The target is the bacterial antirestriction protein ArdR: MQFKKKIADEFRQNERPDLKGGVVVIFENEVSGWMNELRDPQHWEPGCVAIDENNKMWLAVGGNPYDGAMEWRKIPEARIARK

The starting nanobody, numbered sequentially along its chain: EVQLVESGGGLVQAGGSLRLFCAASGFTISNKNMAWLRQAPGKRREWVALIFLFDITNYADSVKDRFTISRDNAKNTVSLQMNSLKPEDTAIYFCARWTPRRGLLWGQGTQVTVSS

Folding the sequences together gives this model.
Amino acid sequence: MQFKKKIADEFRQNERPDLKGGVVVIFENEVSGWMNELRDPQHWEPGCVAIDENNKMWLAVGGNPYDGAMEWRKIPEARIARK
Amino acid sequence: EVQLVESGGGLVQAGGSLRLFCAASGFTISNKNMAWLRQAPGKRREWVALIFLFDITNYADSVKDRFTISRDNAKNTVSLQMNSLKPEDTAIYFCARWTPRRGLLWGQGTQVTVSS
Repeated sequence: MQFKKKIADEFRQNERPDLKGGVVVIFENEVSGWMNELRDPQHWEPGCVAIDENNKMWLAVGGNPYDGAMEWRKIPEARIARK
Repeated sequence: EVQLVESGGGLVQAGGSLRLFCAASGFTISNKNMAWLRQAPGKRREWVALIFLFDITNYADSVKDRFTISRDNAKNTVSLQMNSLKPEDTAIYFCARWTPRRGLLWGQGTQVTVSS
């Protein structure tokens, strides 16, 4: 989880400092994109993680790998703090 | 020498059960999105089961409630428990680190044959 925060922070600071707020979407160790707000799980592969500026995270679950995920499921903050 | 090696396939009667194993080497599976896929003769390869962070899982409709994907991080293995097997489940089963966009790594596959 700390690696995803580092990846998201690097994206916001170095790659796209013009994009404020929203969520950075990450698949494993790579940025897949950014959204101005958490929405449209079907646009993302199941297993993507969205992270906002307050380090809240959601996992894309359900659906299928071809048509995308069905929902964003919040990752409990206790699990985010784990190394 | 990153690889995935499947095992546990074989011949089983309809209604039976089988457990497949996938050993990963050269990388750790604990934080990876892992998959089982299958390919029946003359058909396209299809995904069967996915496992994500926190062992959250997702299944194809055709196997939901019959198959269970799991992993053992200490042994660096992924497993597929297959219950209530049907002849339609006959296929080569592949362990993978995969999505449609990111076909990253595949095993050689293990044959599962379900007789009626």

All structures and outcomes here are computed predictions, not laboratory measurements.

Q: The binder's N33, in CDR1, rests against target F27 and makes a backbone hydrogen bond to target E28. What does N33->H do?

A: Predicted affinity falls sharply. The variant has no reliable placement on ArdR, so contacts cannot explain the loss, though a ring may be too bulky here.

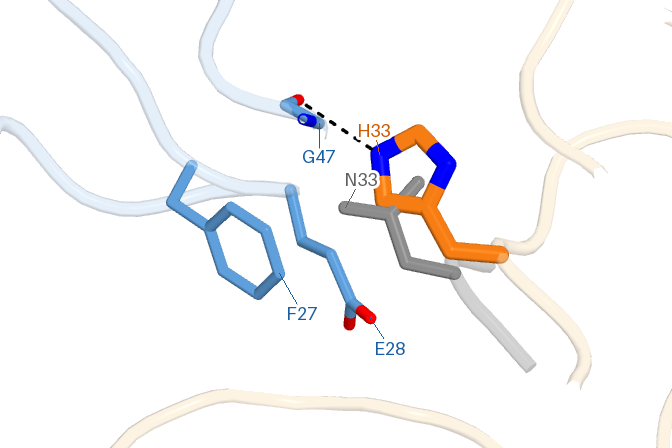
N33->H near target F27, E28 and G47, with the old side chain gray, the new one orange and target residues blue. Only one of the repeated predictions is pictured each time, with dashes for its possible hydrogen bonds; the text follows the consensus of the predictions, so the two can differ.

Q: In CDR3, the binder's R102 forms a salt bridge with target E30. How does N33->H + R102->G fare?

A: This is a much poorer predicted binder than the parent, again with an uncertain position. Glycine at 102 does not rescue the histidine.

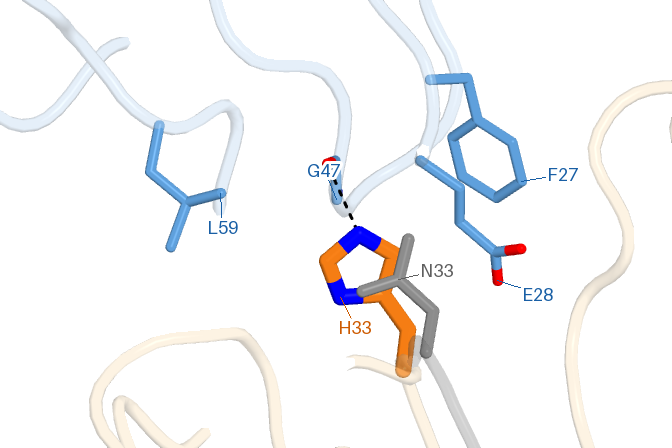
N33->H beside target F27, E28, G47 and L59.

Q: The binder's K32 only grazes target E28. What follows from K32->D?

A: Predicted affinity falls steeply, and no dependable complex emerges. Placing a negative charge near the acidic E28 may cause repulsion.

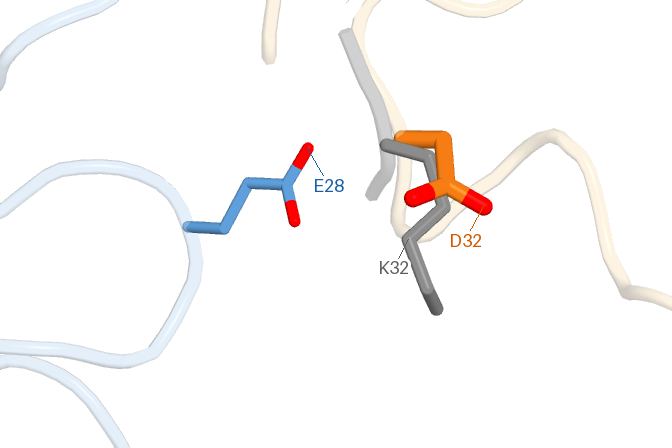
K32->D next to target E28.

Q: Target E28 also forms a salt bridge with the binder's R97. What happens with R97->Q?

A: The variant is a poorer predicted binder, with no clear docking position. Neutral glutamine cannot keep the charge pair, which probably accounts for the decline.

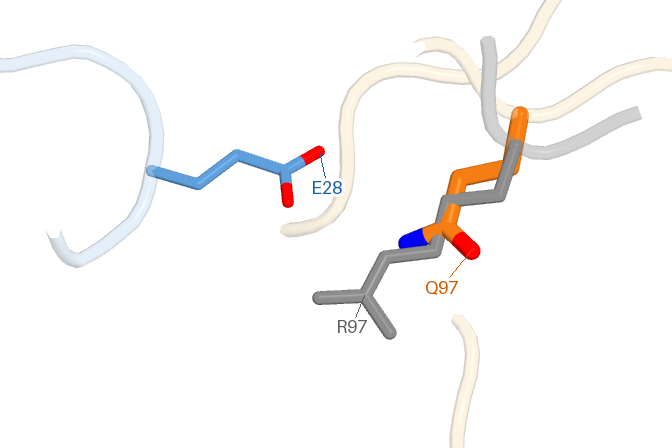
R97->Q alongside target E28.

Q: R101, in the binder's CDR3, has no consistent partner on the target. What about R101->W?

A: There is a large fall in predicted affinity, and the starting design remains the parent. The variant cannot be placed with confidence, and the contacts offer no explanation.

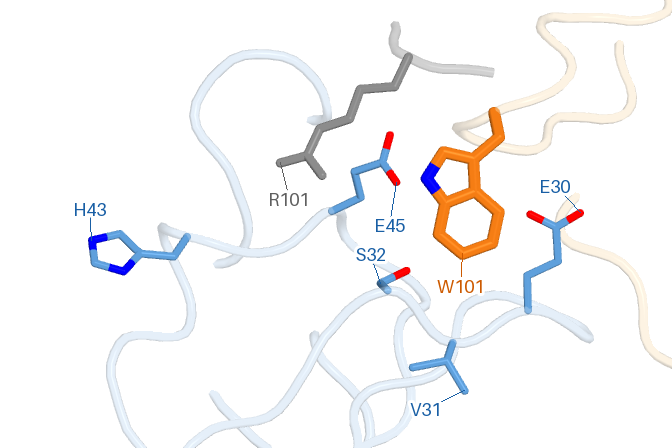
R101->W overlaid on the parent's pose, near target E30, H43 and E45.

Q: The binder's F52, in CDR2, lies against target P46 and G47, while its P100, in CDR3, brushes target E45. What comes of F52->I + P100->G?

A: Predicted affinity rises greatly, and this variant becomes the parent. I52 meets target G47, L59 and V61, while G100 skims F27 and E45. Binder L50 and L53 gain contact with target N64 and L59 respectively, though binder N58 loses its hydrogen bond to target G62. A branched side chain may fit this hydrophobic patch better, and glycine may relax CDR3, but neither mutation can be credited alone.

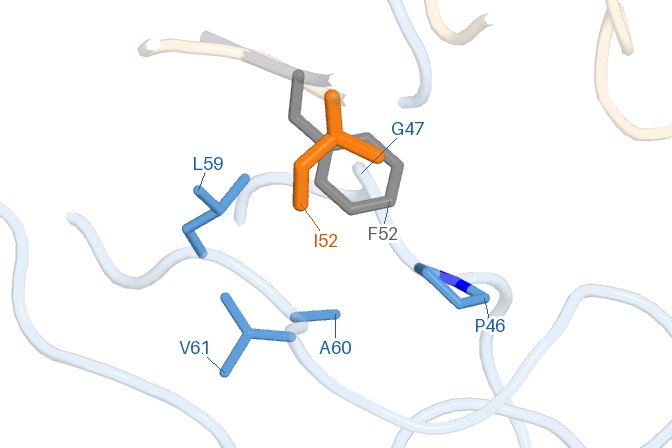
F52->I among target P46, G47, L59 and V61.

Q: Binder N33 still contacts target F27 and E28, and binder G100 lightly touches F27 and E45. How does N33->H + G100->A compare?

A: It is a poorer predicted binder. H33 lies against target F27 and G47 but lacks the backbone hydrogen bond to E28, and A100 grazes only F27. Histidine's earlier result makes it a suspect, although alanine may contribute.

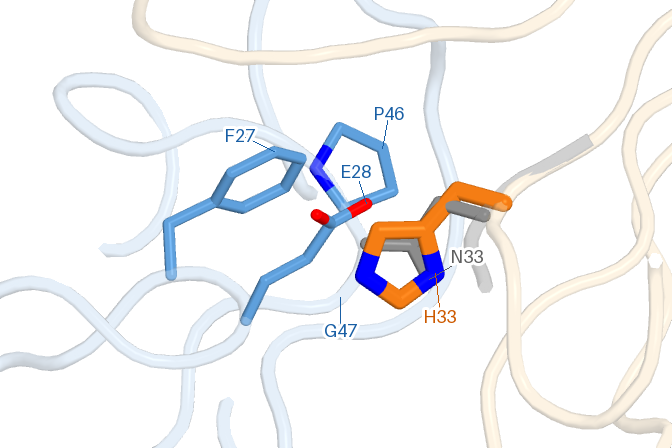
N33->H with target F27, E28, P46 and G47.

Q: In CDR2, the binder's L53 leans on target L59. What is the effect of L53->E?

A: Predicted affinity falls. E53 still reaches L59 and also touches target M1, but both are hydrophobic and probably offer little to repay a carboxylate for shedding water.

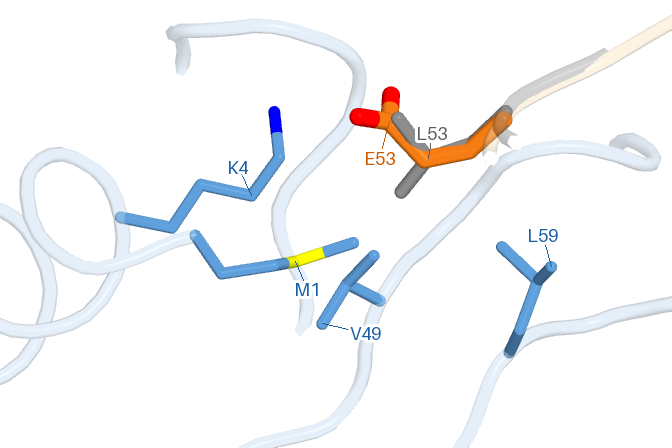
L53->E near target M1, K4, V49 and L59.

Q: The binder's W98, in CDR3, now spans target F27, E45, P46 and P65. Where does W98->L lead?

A: To a better predicted binder, which becomes the parent. L98 keeps F27 and P65. Binder R101 and R102 gain backbone hydrogen bonds to target E45, and R102 also bonds to the backbone of P65, while binder N33 loses its bond to target E28. The smaller side chain plausibly lets the rest of the loop settle against ArdR.

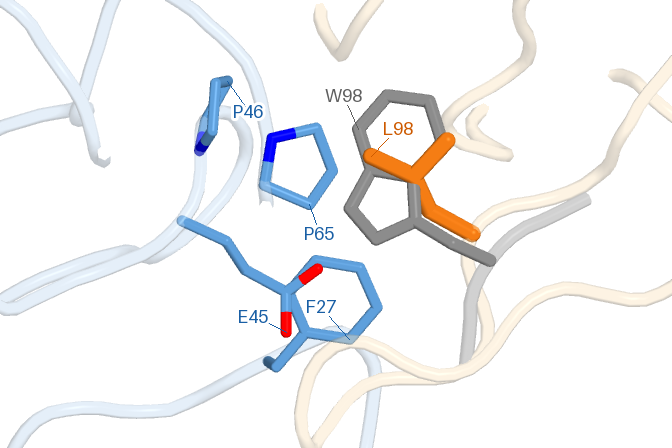
W98->L amid target F27, E45, P46 and P65.

Q: Binder I52 touches target P46, G47, L59 and V61, while binder N58 rests on target G62 and hydrogen-bonds to the backbone of G63. What does I52->L + N58->S change?

A: Predicted affinity holds about level, and the parent stays. L52 keeps P46, L59 and V61, and S58 scarcely reaches G62. Binder L50 and L98 lose contact with target N64 and F27 respectively. The G63 bond seems dispensable, unless the mutations offset each other.

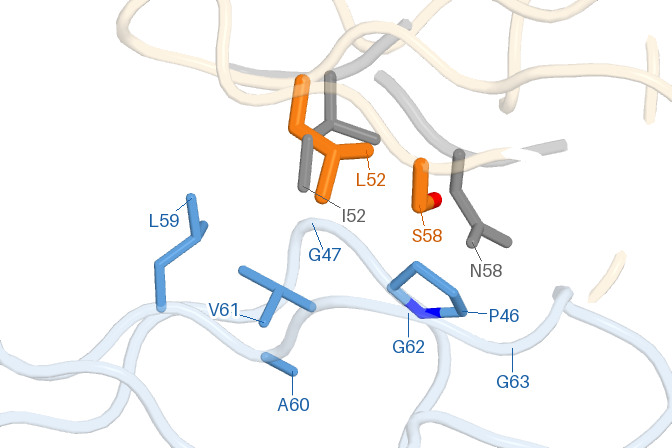
I52->L + N58->S by target P46, L59, V61, G62 and G63.

Q: At that same patch, what does I52->V do alone?

A: It leaves predicted affinity much the same and is not carried forward. V52 touches only target P46 and G47, suggesting that reaching L59 and V61 from here is optional.

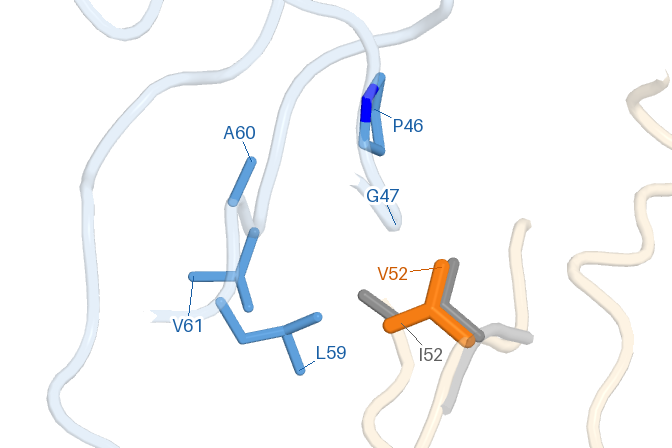
I52->V facing target P46, G47, L59 and V61.

Q: The binder's L98 sits against target F27 and P65. How does L98->R turn out?

A: Predicted affinity falls. R98 keeps both contacts and adds a salt bridge to target E45, and binder N33 gains hydrogen bonds to target E28. However, binder L50 and I52 lose some packing. The new polar contacts may not cover the cost of fitting a long, charged side chain between nonpolar rings.

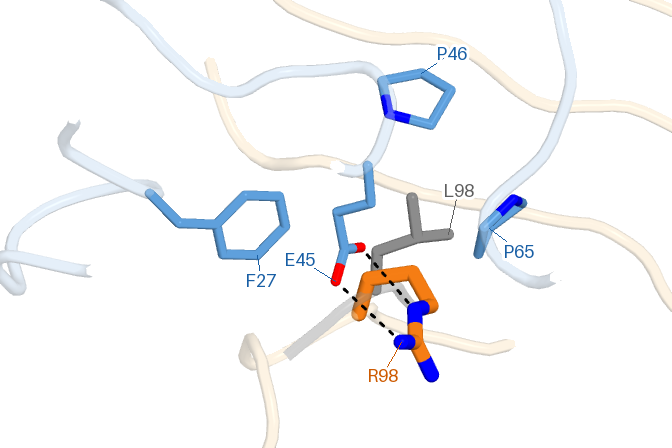
L98->R beside target F27, E45, P46 and P65.

Q: Binder K32 brushes target E28, while binder R102 hydrogen-bonds to target E45 and P65 and lies against the latter. What results from K32->R + R102->Q?

A: Predicted affinity is essentially unchanged, so the parent is kept. R32 forms a salt bridge with E28, and binder N33 regains its backbone bond there. Q102 loses the packing but preserves the hydrogen bonds, which evidently do not require arginine.

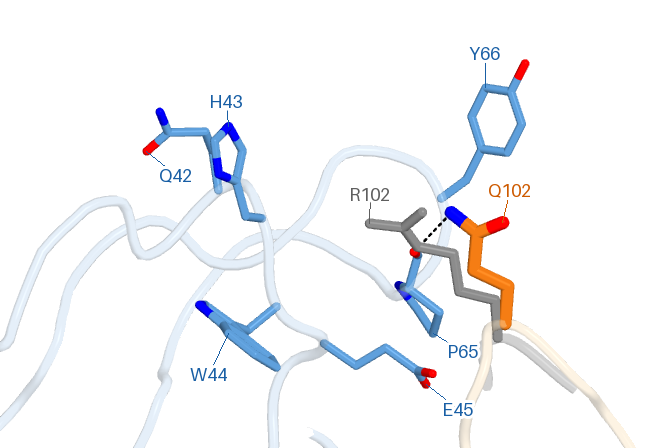
R102->Q near target H43, E45, P65 and Y66.

Q: Binder N33 touches target F27, whereas L104, in CDR3, makes no lasting contact. What about N33->Y + L104->F?

A: The pair makes a poorer predicted binder. Y33 meets target F27 and G47, hydrogen-bonding to the G47 backbone, and F104 reaches target P65 and Y66. Other contacts appear too, but binder W47, L50 and I52 each lose some packing. The added rings may shift the nanobody's seating, with either or both responsible.

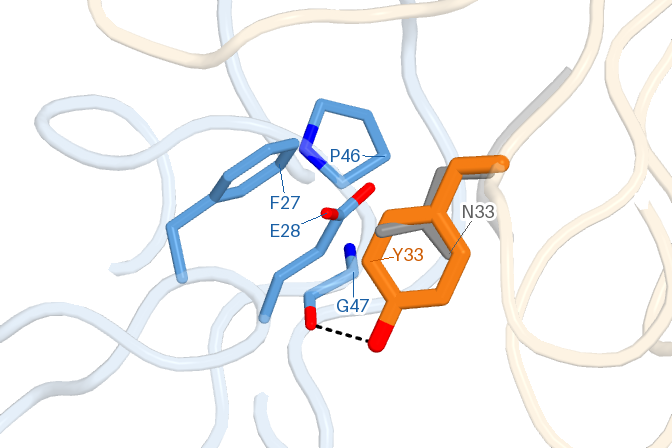
N33->Y among target F27, E28, P46 and G47.

Q: Returning to binder L98 and its target partners F27 and P65, what does L98->F bring?

A: A fall in predicted affinity. F98 leaves F27 and lies on target P65 and Y66, while contacts rearrange at binder N33, W47, L50 and I52. With tryptophan, arginine and phenylalanine all behind leucine, this site appears to prefer a compact aliphatic side chain.

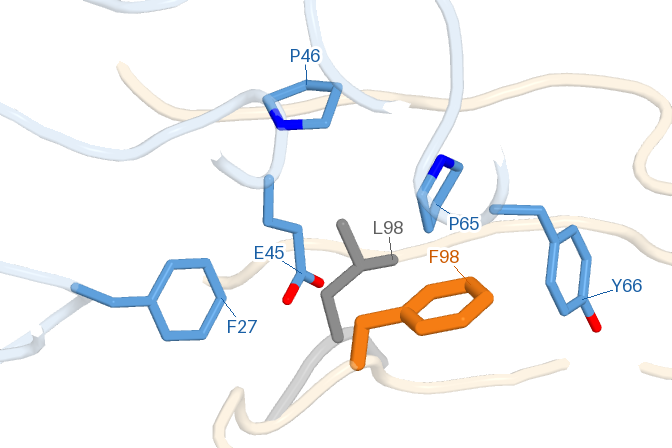
L98->F with target F27, E45, P65 and Y66.

Q: In CDR2, the binder's F54 nestles among target M1, L59, I75 and R79, while its L98 touches F27 and P65. How does F54->L + L98->R fare?

A: Predicted affinity falls a long way. L54 contacts only target I75 and I80. R98 keeps F27 and forms a salt bridge with target E45 but leaves P65, and binder R101 loses its bond to E45. The decline exceeds that of L98->R alone, suggesting that the broad F54 ring matters, at least alongside R98.

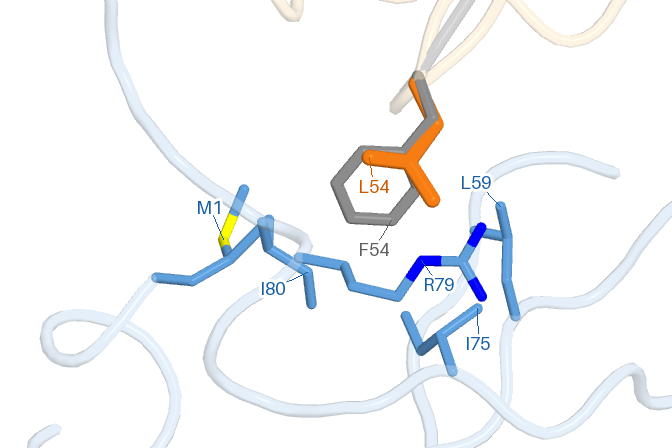
F54->L near target M1, L59, I75, R79 and I80.

The best design overall carries F52->I + W98->L + P100->G and is a far better predicted binder than the start, with a confidently modelled interface: EVQLVESGGGLVQAGGSLRLFCAASGFTISNKNMAWLRQAPGKRREWVALIILFDITNYADSVKDRFTISRDNAKNTVSLQMNSLKPEDTAIYFCARLTGRRGLLWGQGTQVTVSS

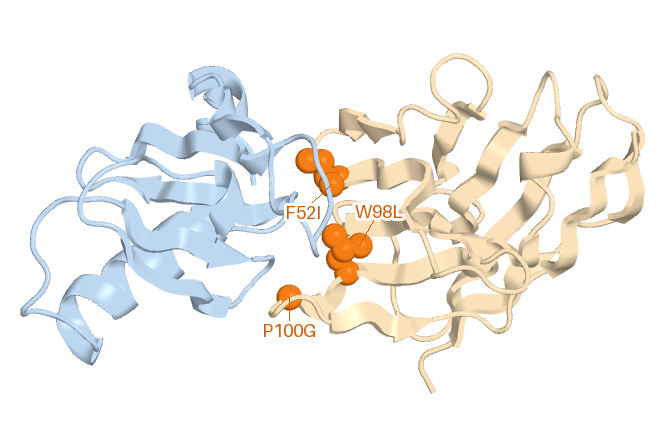
The final complex, with ArdR pale blue, the nanobody pale orange and side chains that differ from the start as orange spheres.

Against ArdR, the predictions favor a hydrophobic CDR2: an aliphatic residue at binder position 52 over target P46 and G47, leucine at 53 against target L59, and probably an aromatic ring at 54 reaching target M1, I75 and R79. The binder's W47 and L50 cover the region around target N64, though neither is varied here.

In CDR3, they favor R97 paired with target E28 and a compact leucine at 98 against target F27 and P65, with the backbone of binder residues 101 and 102 bonding to target E45. Glycine at 100 belongs to the favored combination, though its own share is unknown. The binder changes to avoid are acids at 32 or 53, loss of the charge at 97, tryptophan at 101, larger side chains at 98 and, most likely, rings at 33, even where they add contacts.